Designing an antibody against a DUF306 domain-containing protein

A surface that mixes charged and nonpolar side chains poses a chemical problem: a binder must cover the greasy parts while replacing the water it strips from nearby charges. This site, on a DUF306 domain-containing protein from Rhodobacterales, spreads such a mixture over strands and loops.

Target sequence: MKFLLASLAFALSLSACQKDETISGVSGPDDQWLLVRMNDVPVETPITLTFPETGRLAGQAPCNSYFGEQTAPLPWFETGAVGATRRACPEMELEGRYFKAFSEMSMIERKGDTLLLSNDSGGELEYRLQ

Starting antibody Fv: VH: QVQLVQSGAEVKKPGESVKVSCKASGYTFRMPLAHWVRQAPGQGLEWMGWIMVFSGNAQYNEKFKGRVTITADKSTSTAYMELSSLRSEDTAVYYCARGAKSLAYWGQGTTVTVSS VL: DIQMTQSPSSLSASVGDRVTITCKASQNIKKYLAWYQQKPGKAPKLLISSNNKLQSGVPSRFSGSGSGTDFTLTISSLQPEDFATYFCQQSYSIPFTFGQGTKVEIK

Modelled complex:
């Protein structure tokens, strides 16, 4: 009886120490990030990124909705395969460039209303909070 | 592709501080982290800490316990490392390095000698 | 702190030899391992990141393998410019830590 109670208290203590160390710990499910720059180029076509729950990302590219995992702890940004809907539209070339750049990012940081993705090659994706 | 140029060698006495600079040159510098790594004579490499250049947040190796301060000036593309309360065992070559999770680009090193 | 232990501490080899250097982490670091080359009086040079991703401009005779706790750097055919000290480094968690180094010398 006493041993089982001690084990339960220990397990509860470990659970209470769990933190969301991913980006979703500093970007809530209602925060929508609008892309404003891809490297040196301003982006006027609406492209969005969200972190709807721990370990997940989602957004709207020019033609398609997209989604993936983001389980790396801050400041790391590591997505696996990014899934997307399969809609054709006039902005497909921009969408292709966006997904390529997105797949190459390795860090993520939030500063106020700005979100920055970056990598070891000088690539950047800059977003503003909507 | 990025060239990192560090400030020149320094000779210091115990108890003093040293501040080493690391300027990116050659083209626009966008690497997200500026790391500082030191190497004592004949020894291995020791990570001191980093600064996340975009946010200005720094994190340190606990070994240095508040003796190290890392800063960055985005307008000059320069990172700085200041080590205070110097001891003879702080004699080393101090490197800046830039990248993300890997240390892709390295400065030439700055020799800091701490002697009486 | 994650301890990184390299083996051997040094080795002697001839041009053309296959060289392997091992690195053991004190805990699972997944793929978050890099390899560096350092020549006397010079800064380290990144060879391999994320266990097996060859840095641009690094010759293909260099390769990395392993995962978790046990990692290997292989030089398939040693060249004169490869005589140097090699370091592994984990980037799984701060503080980043390096192995003690492996000196590769001319036999």
């Amino acid at each position: 009886m006493k041993f089982l109670l001690a084990s339960l208290a220990f397990a509860l203590s470990l659970s209470a120490c769990q933190k969301d160390e991913t980006i979703s710990g500093v970007s809530g499910p209602d925060d929508q990030w609008l892309l404003v720059r891809m490297n040196d180029v301003p982006v006027e076509t609406p492209i969005t990124l969200t972190f709807p729950e721990t370990g997940r990302l989602a957004g709207q590219a020019p033609c398609n909705s997209y989604f993936g995992e983001q389980t790396a702890p801050l400041p790391w940004f590591e997505t696996g395969a990014v899934g997307a809907t399969r809609r054709a539209c006039p902005e497909m070339e921009l969408e292709g460039r966006y997904f390529k750049a997105f797949s190459e990012m390795s860090m993520i940081e939030r500063k106020g209303d700005t979100l920055l993705l970056s990598n070891d090659s000088g690539g950047e994706l800059e977003y503003r909070l909507q | 592709q990025v060239q990192l140029v560090q400030s020149g060698a320094e000779v210091k006495k115990p108890g003093e501080s040293v501040k080493v600079s690391c300027k990116a040159s050659g083209y626009t510098f966008r690497m997200p982290l500026a790391h500082w790594v030191r190497q004592a004579p004949g020894q291995g490499l020791e990570w001191m800490g980093w600064i996340m250049v975009f946010s200005g947040n720094a994190q340190y190796n606990e070994k240095f316990k508040g003796r190290v301060t890392i800063t960055a000036d985005k307008s000059t593309s320069t990172a700085y490392m200041e080590l205070s309360s110097l001891r003879s065992e702080d004699t080393a070559v101090y490197y800046c390095a830039r990248g993300a999770k890997s240390l892709a680009y390295w400065g030439q090193g700055t020799t800091v000698t701490v002697s009486s | 702190d994650i301890q990184m232990t390299q083996s051997p501490s040094s080795l002697s080899a001839s041009v053309g030899d296959r060289v392997t250097i091992t690195c053991k982490a004190s805990q699972n670091i997944k793929k978050y391992l890099a390899w560096y080359q350092q020549k006397p009086g010079k800064a380290p040079k990144l060879l391999i990141s994320s266990n097996n991703k060859l840095q641009s401009g690094v010759p293909s005779r260099f390769s990395g393998s392993g995962s978790g706790t046990d990692f290997t750097l292989t030089i398939s055919s040693l060249q004169p410019e490869d005589f140097a000290t090699y370091f592994c480094q984990q980037s799984y968690s701060i503080p980043f830590t390096f192995g003690q180094g492996t000196k590769v010398e001319i036999k």

Numbering runs sequentially along each chain and follows no antibody scheme. Every verdict on binding comes from a computed assessment of a predicted structure, and nothing is measured.

Candidate 1. The edits are heavy-chain F54L + light-chain Y32R. F54, in CDR-H2, lies against target E109, K111, T114 and L116, while Y32, in CDR-L1, hydrogen-bonds to target E78. The candidate scores far below the starting design, which remains the current lead. Leucine no longer reaches T114, and arginine forms a salt bridge with E78. Reduced packing may be the cost, but this pair cannot separate the edits.

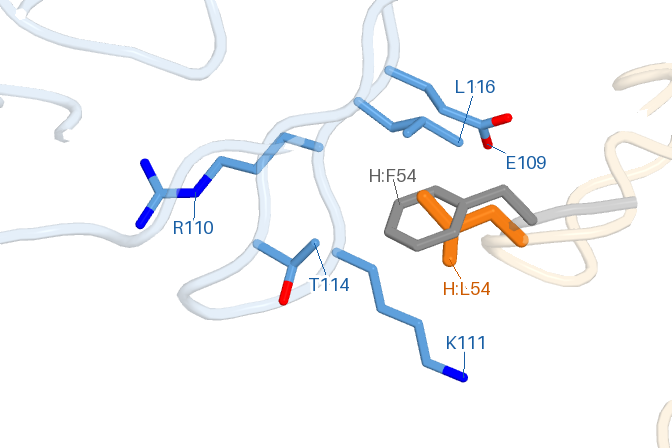
Heavy-chain F54L beside target E109, K111, T114 and L116, with the old side chain gray, the new one orange and the target blue. Only one of the repeated predictions is pictured each time, with dashes for its possible hydrogen bonds; the text counts only contacts that most of the models share.

Candidate 2. Heavy-chain M52W + S55Y alters CDR-H2, where M52 touches target P75 and E109, and S55 hydrogen-bonds to E109. The modelled interaction gets much weaker. Tryptophan exchanges P75 for target M107, tyrosine gives up the hydrogen bonds and meets target L116, and the antibody shifts. Two large rings probably do not fit the original arrangement.

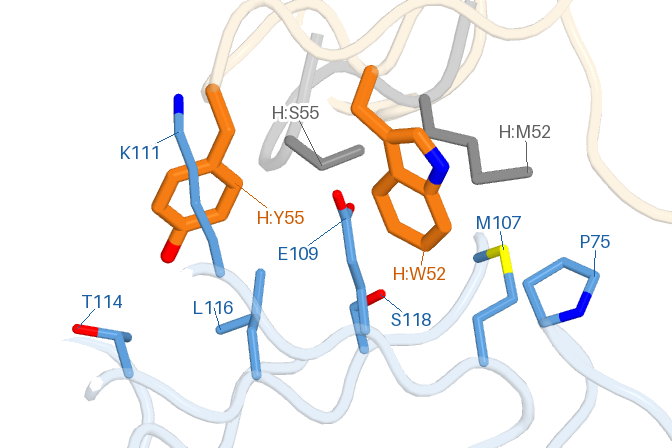
Heavy-chain M52W + S55Y near target P75, M107, E109 and L116.

Candidate 3. Heavy-chain K101R replaces a CDR-H3 lysine that rests on target W76 and pairs with target E78. The edit is predicted to stabilize the complex greatly, and this becomes the current lead. Arginine keeps the same partners, so contacts alone do not explain the gain. Its flat guanidinium group may be better at lying against an aromatic ring while engaging a carboxylate.

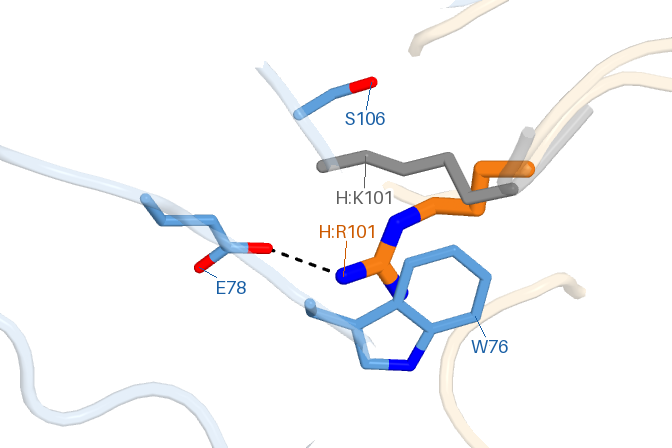
Heavy-chain K101R with target W76, E78 and S106.

Candidate 4. Heavy-chain F54R + R101H changes both the ring on the target's strands and the arginine at target W76 and E78. By the model, this candidate is far less likely to bind than the current lead. The antibody moves, and R54 pairs with target E124, away from the old patch. Histidine retains W76 but loses the salt bridge, as expected of a mostly neutral side chain. Either loss could matter.

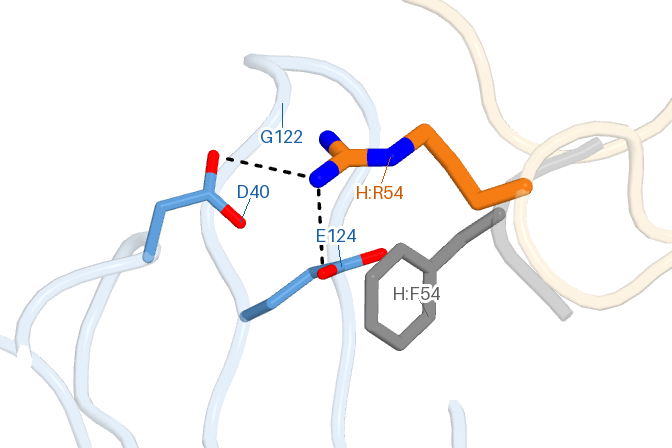
Heavy-chain F54R near target D40, G122 and E124, with the old binder overlaid on the new pose.

Candidate 5. Heavy-chain F54E puts an acid in place of the ring that spans target E109, K111, T114 and L116. It scores far below the current lead. Of those partners, glutamate keeps only K111, with a backbone hydrogen bond. This single edit suggests that the patch needs broad nonpolar coverage, which also fits the leucine and arginine results.

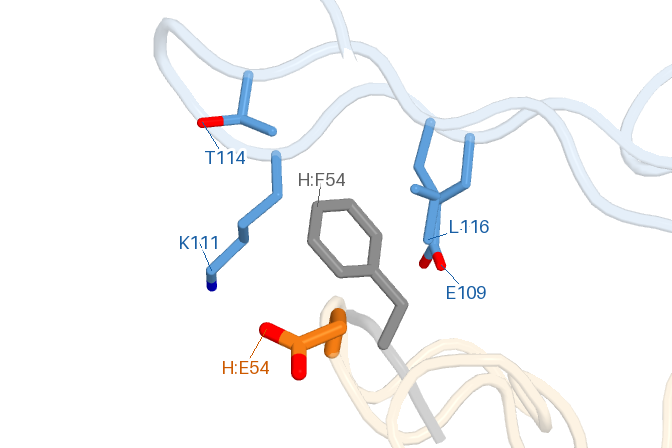
Heavy-chain F54E with target E109, K111, T114 and L116.

Candidate 6. Heavy-chain M52Y + S55Y replaces the methionine next to target P75 and E109 and the serine bonded to E109. The pair is predicted to destabilize the complex severely. The antibody settles differently: Y52 meets target L74 and P75, Y55 reaches target V26, L74 and the R110 backbone, and heavy-chain F54 loses E109. Crowding is again plausible, though neither ring is tested alone.

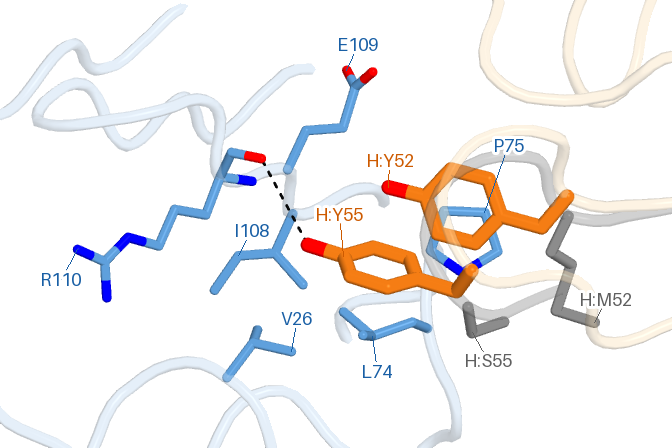
Heavy-chain M52Y + S55Y near target V26, L74, P75 and R110, with the old binder superimposed on the new pose.

Candidate 7. Heavy-chain S55E exchanges the serine that hydrogen-bonds to target E109 for an acid. The candidate scores about level with the current lead and is not kept. Glutamate makes backbone hydrogen bonds involving target E109 and R110, but brings its charge near that of E109. Bonding and repulsion may cancel.

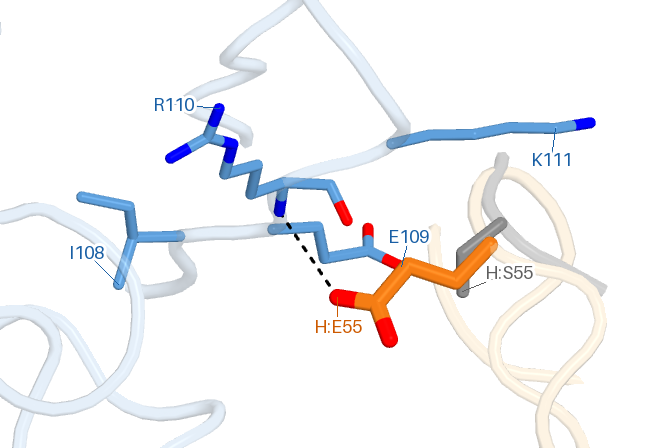
Heavy-chain S55E beside target E109, R110 and K111.

Candidate 8. Heavy-chain P32F edits a CDR-H1 proline that sits against target M107. The modelled interaction gets weaker. Phenylalanine contacts target D120 instead, and nearby heavy-chain R30 loses its salt bridge to target D40. The compact, rigid proline may hold this loop in a useful shape.

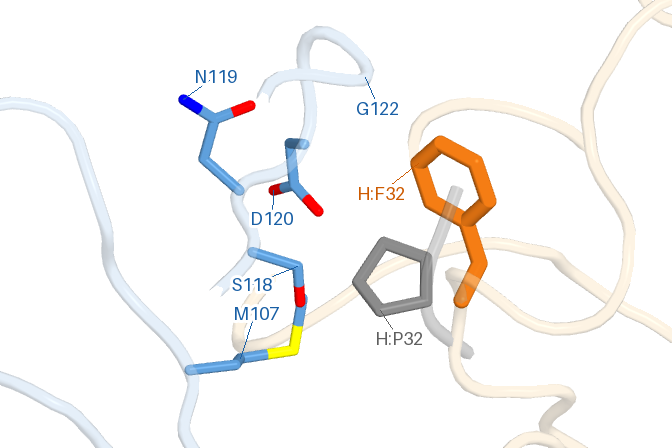
Heavy-chain P32F with target M107, S118 and D120.

Candidate 9. Light-chain Y92W enlarges a CDR-L3 residue that has no consistent partner on the target. Predicted binding is essentially unchanged, and the current lead stands. Tryptophan finds no lasting partner either, probably because the position lies outside the interface.

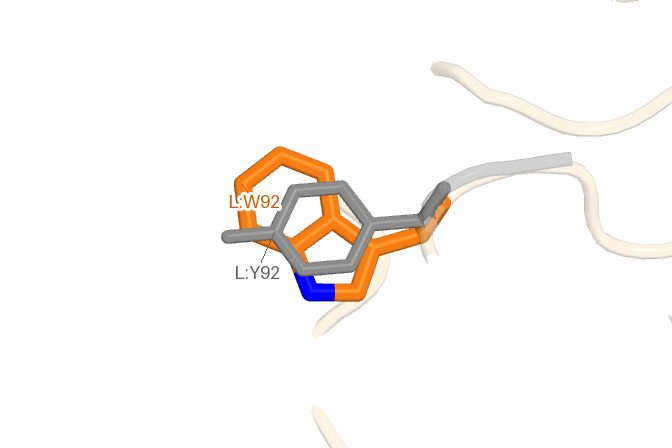
Light-chain Y92W, with no target residue near enough to draw.

Candidate 10. Light-chain Y32R, now alone, replaces the tyrosine hydrogen-bonded to target E78. The modelled interaction holds steady, and the edit is not retained. Arginine forms a salt bridge with E78, apparently an even trade. This points to heavy-chain F54L as the likely liability in candidate 1, although the current lead has since changed.

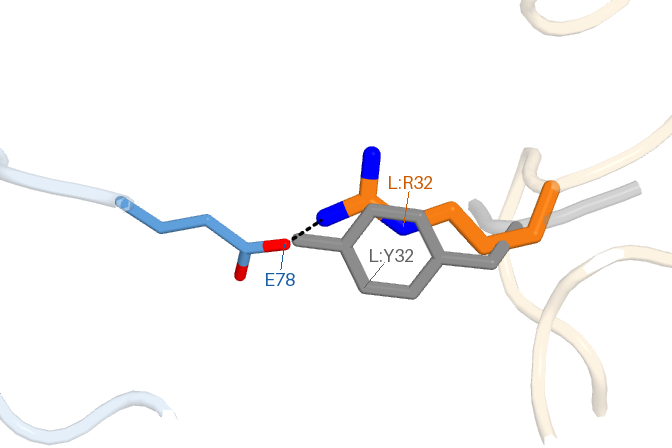
Light-chain Y32R with target E78.

Candidate 11. The edits are heavy-chain M52L + S102D. M52 contacts target P75 and E109, while S102, in CDR-H3, only grazes target D120. This candidate is more likely to bind, by the model, so both edits join K101R in the current lead. Leucine keeps both of methionine's partners, and aspartate has no persistent contact. The less flexible leucine may fill the space at a lower entropic cost, but neither edit can be credited separately.

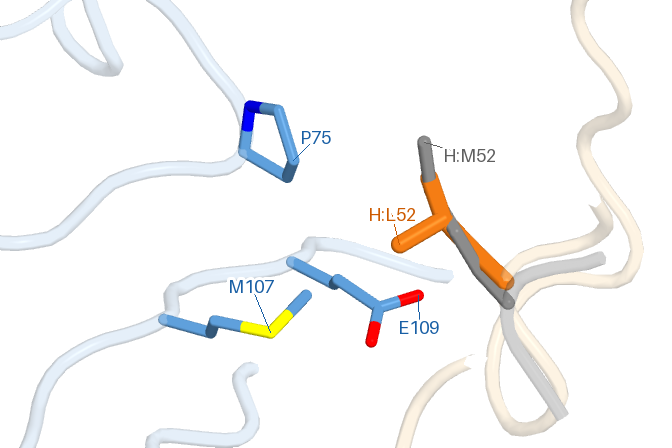
Heavy-chain M52L among target P75, M107 and E109.

Candidate 12. Heavy-chain S55T adds a methyl group to the serine bonded to target E109. It scores alongside the current lead, which is retained. Threonine still hydrogen-bonds to E109 and also leans against it, though the backbone bond is lost. The shared hydroxyl may make the two residues nearly interchangeable.

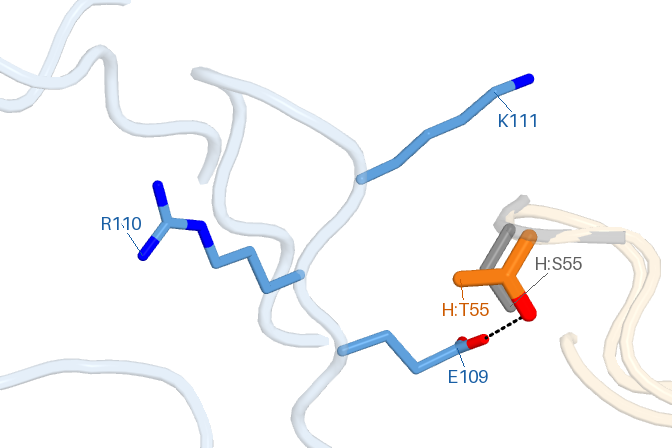
Heavy-chain S55T beside target E109, R110 and K111.

Candidate 13. Heavy-chain R30K + A104I spans CDR-H1 and CDR-H3. R30 forms salt bridges with target D40 and E124, contacts target G122 and sits near positively charged target R37, while A104 has no regular partner. The predicted stability of the complex hardly moves, and neither edit is kept. Lysine holds D40 and G122 but leaves E124 and R37. Isoleucine reaches target D120, which heavy-chain D102 also approaches. Changes in attraction, repulsion and packing may balance.

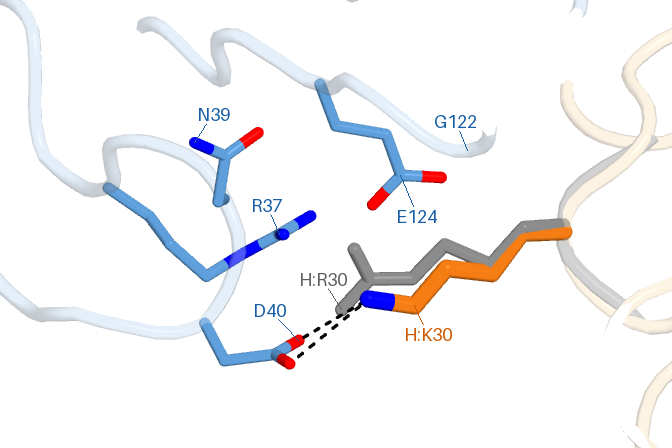
Heavy-chain R30K near target R37, D40, G122 and E124.

Candidate 14. Heavy-chain S55T + A100G changes the serine at target E109 and a CDR-H3 alanine resting against target D120. By the model, binding is about as likely as before, and the current lead stays. Threonine behaves as it does alone, while glycine only brushes target M107 and D120. Since S55T is neutral by itself, alanine's methyl group seems to contribute little.

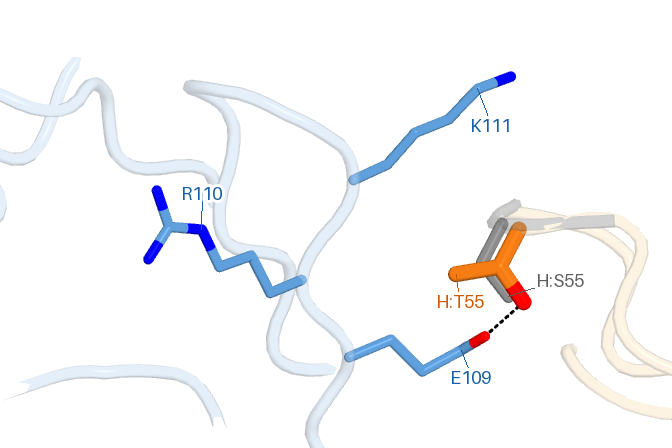
Heavy-chain S55T with target E109, R110 and K111.

Candidate 15. Heavy-chain M31Y replaces a CDR-H1 methionine lying along target D120 and S121. The candidate scores below the current lead. Tyrosine keeps both contacts and adds target G122, while heavy-chain D102 comes near the like charge of D120. That approach also occurs in neutral candidates, so the contacts do not clearly explain the loss.

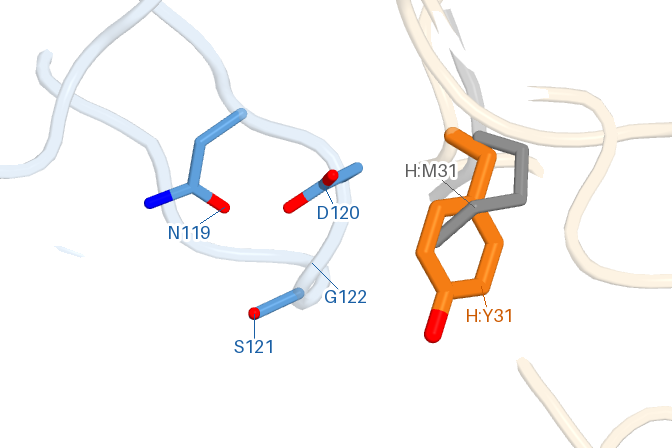
Heavy-chain M31Y beside target D120, S121 and G122.

The best design overall is candidate 11, which carries heavy-chain M52L + K101R + S102D. It scores far above the starting design, and its interface is predicted with confidence.

Final sequence: VH: QVQLVQSGAEVKKPGESVKVSCKASGYTFRMPLAHWVRQAPGQGLEWMGWILVFSGNAQYNEKFKGRVTITADKSTSTAYMELSSLRSEDTAVYYCARGARDLAYWGQGTTVTVSS VL: DIQMTQSPSSLSASVGDRVTITCKASQNIKKYLAWYQQKPGKAPKLLISSNNKLQSGVPSRFSGSGSGTDFTLTISSLQPEDFATYFCQQSYSIPFTFGQGTKVEIK

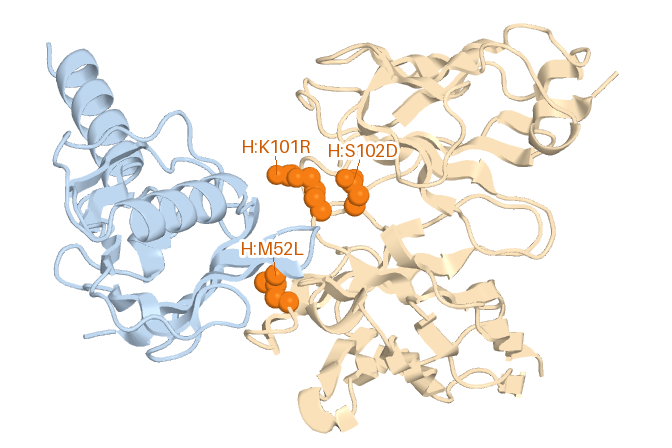
The whole final complex, with the target pale blue, the binder pale orange and side chains that differ from the start as orange spheres.

For this target, the predictions favor an interface carried mainly by the heavy chain. The clearest preferences are arginine at heavy-chain 101, against target W76 and E78, and phenylalanine at heavy-chain 54, across target E109, K111, T114 and L116. They also favor a medium-sized nonpolar residue at heavy-chain 52, with leucine's advantage seen only together with heavy-chain D102. In CDR-H1, methionine at 31 and proline at 32 fare better than the aromatics tried, and either basic residue appears acceptable at 30, facing target D40. Heavy-chain W50 and light-chain F96 also contact target W76, but their importance is untested.

Heavy-chain 55 tolerates serine, threonine or glutamate, and light-chain 32 can meet target E78 with tyrosine or arginine. The predictions argue against placing large rings at both heavy-chain 52 and 55, and against trading the ring at heavy-chain 54 for a smaller or charged side chain.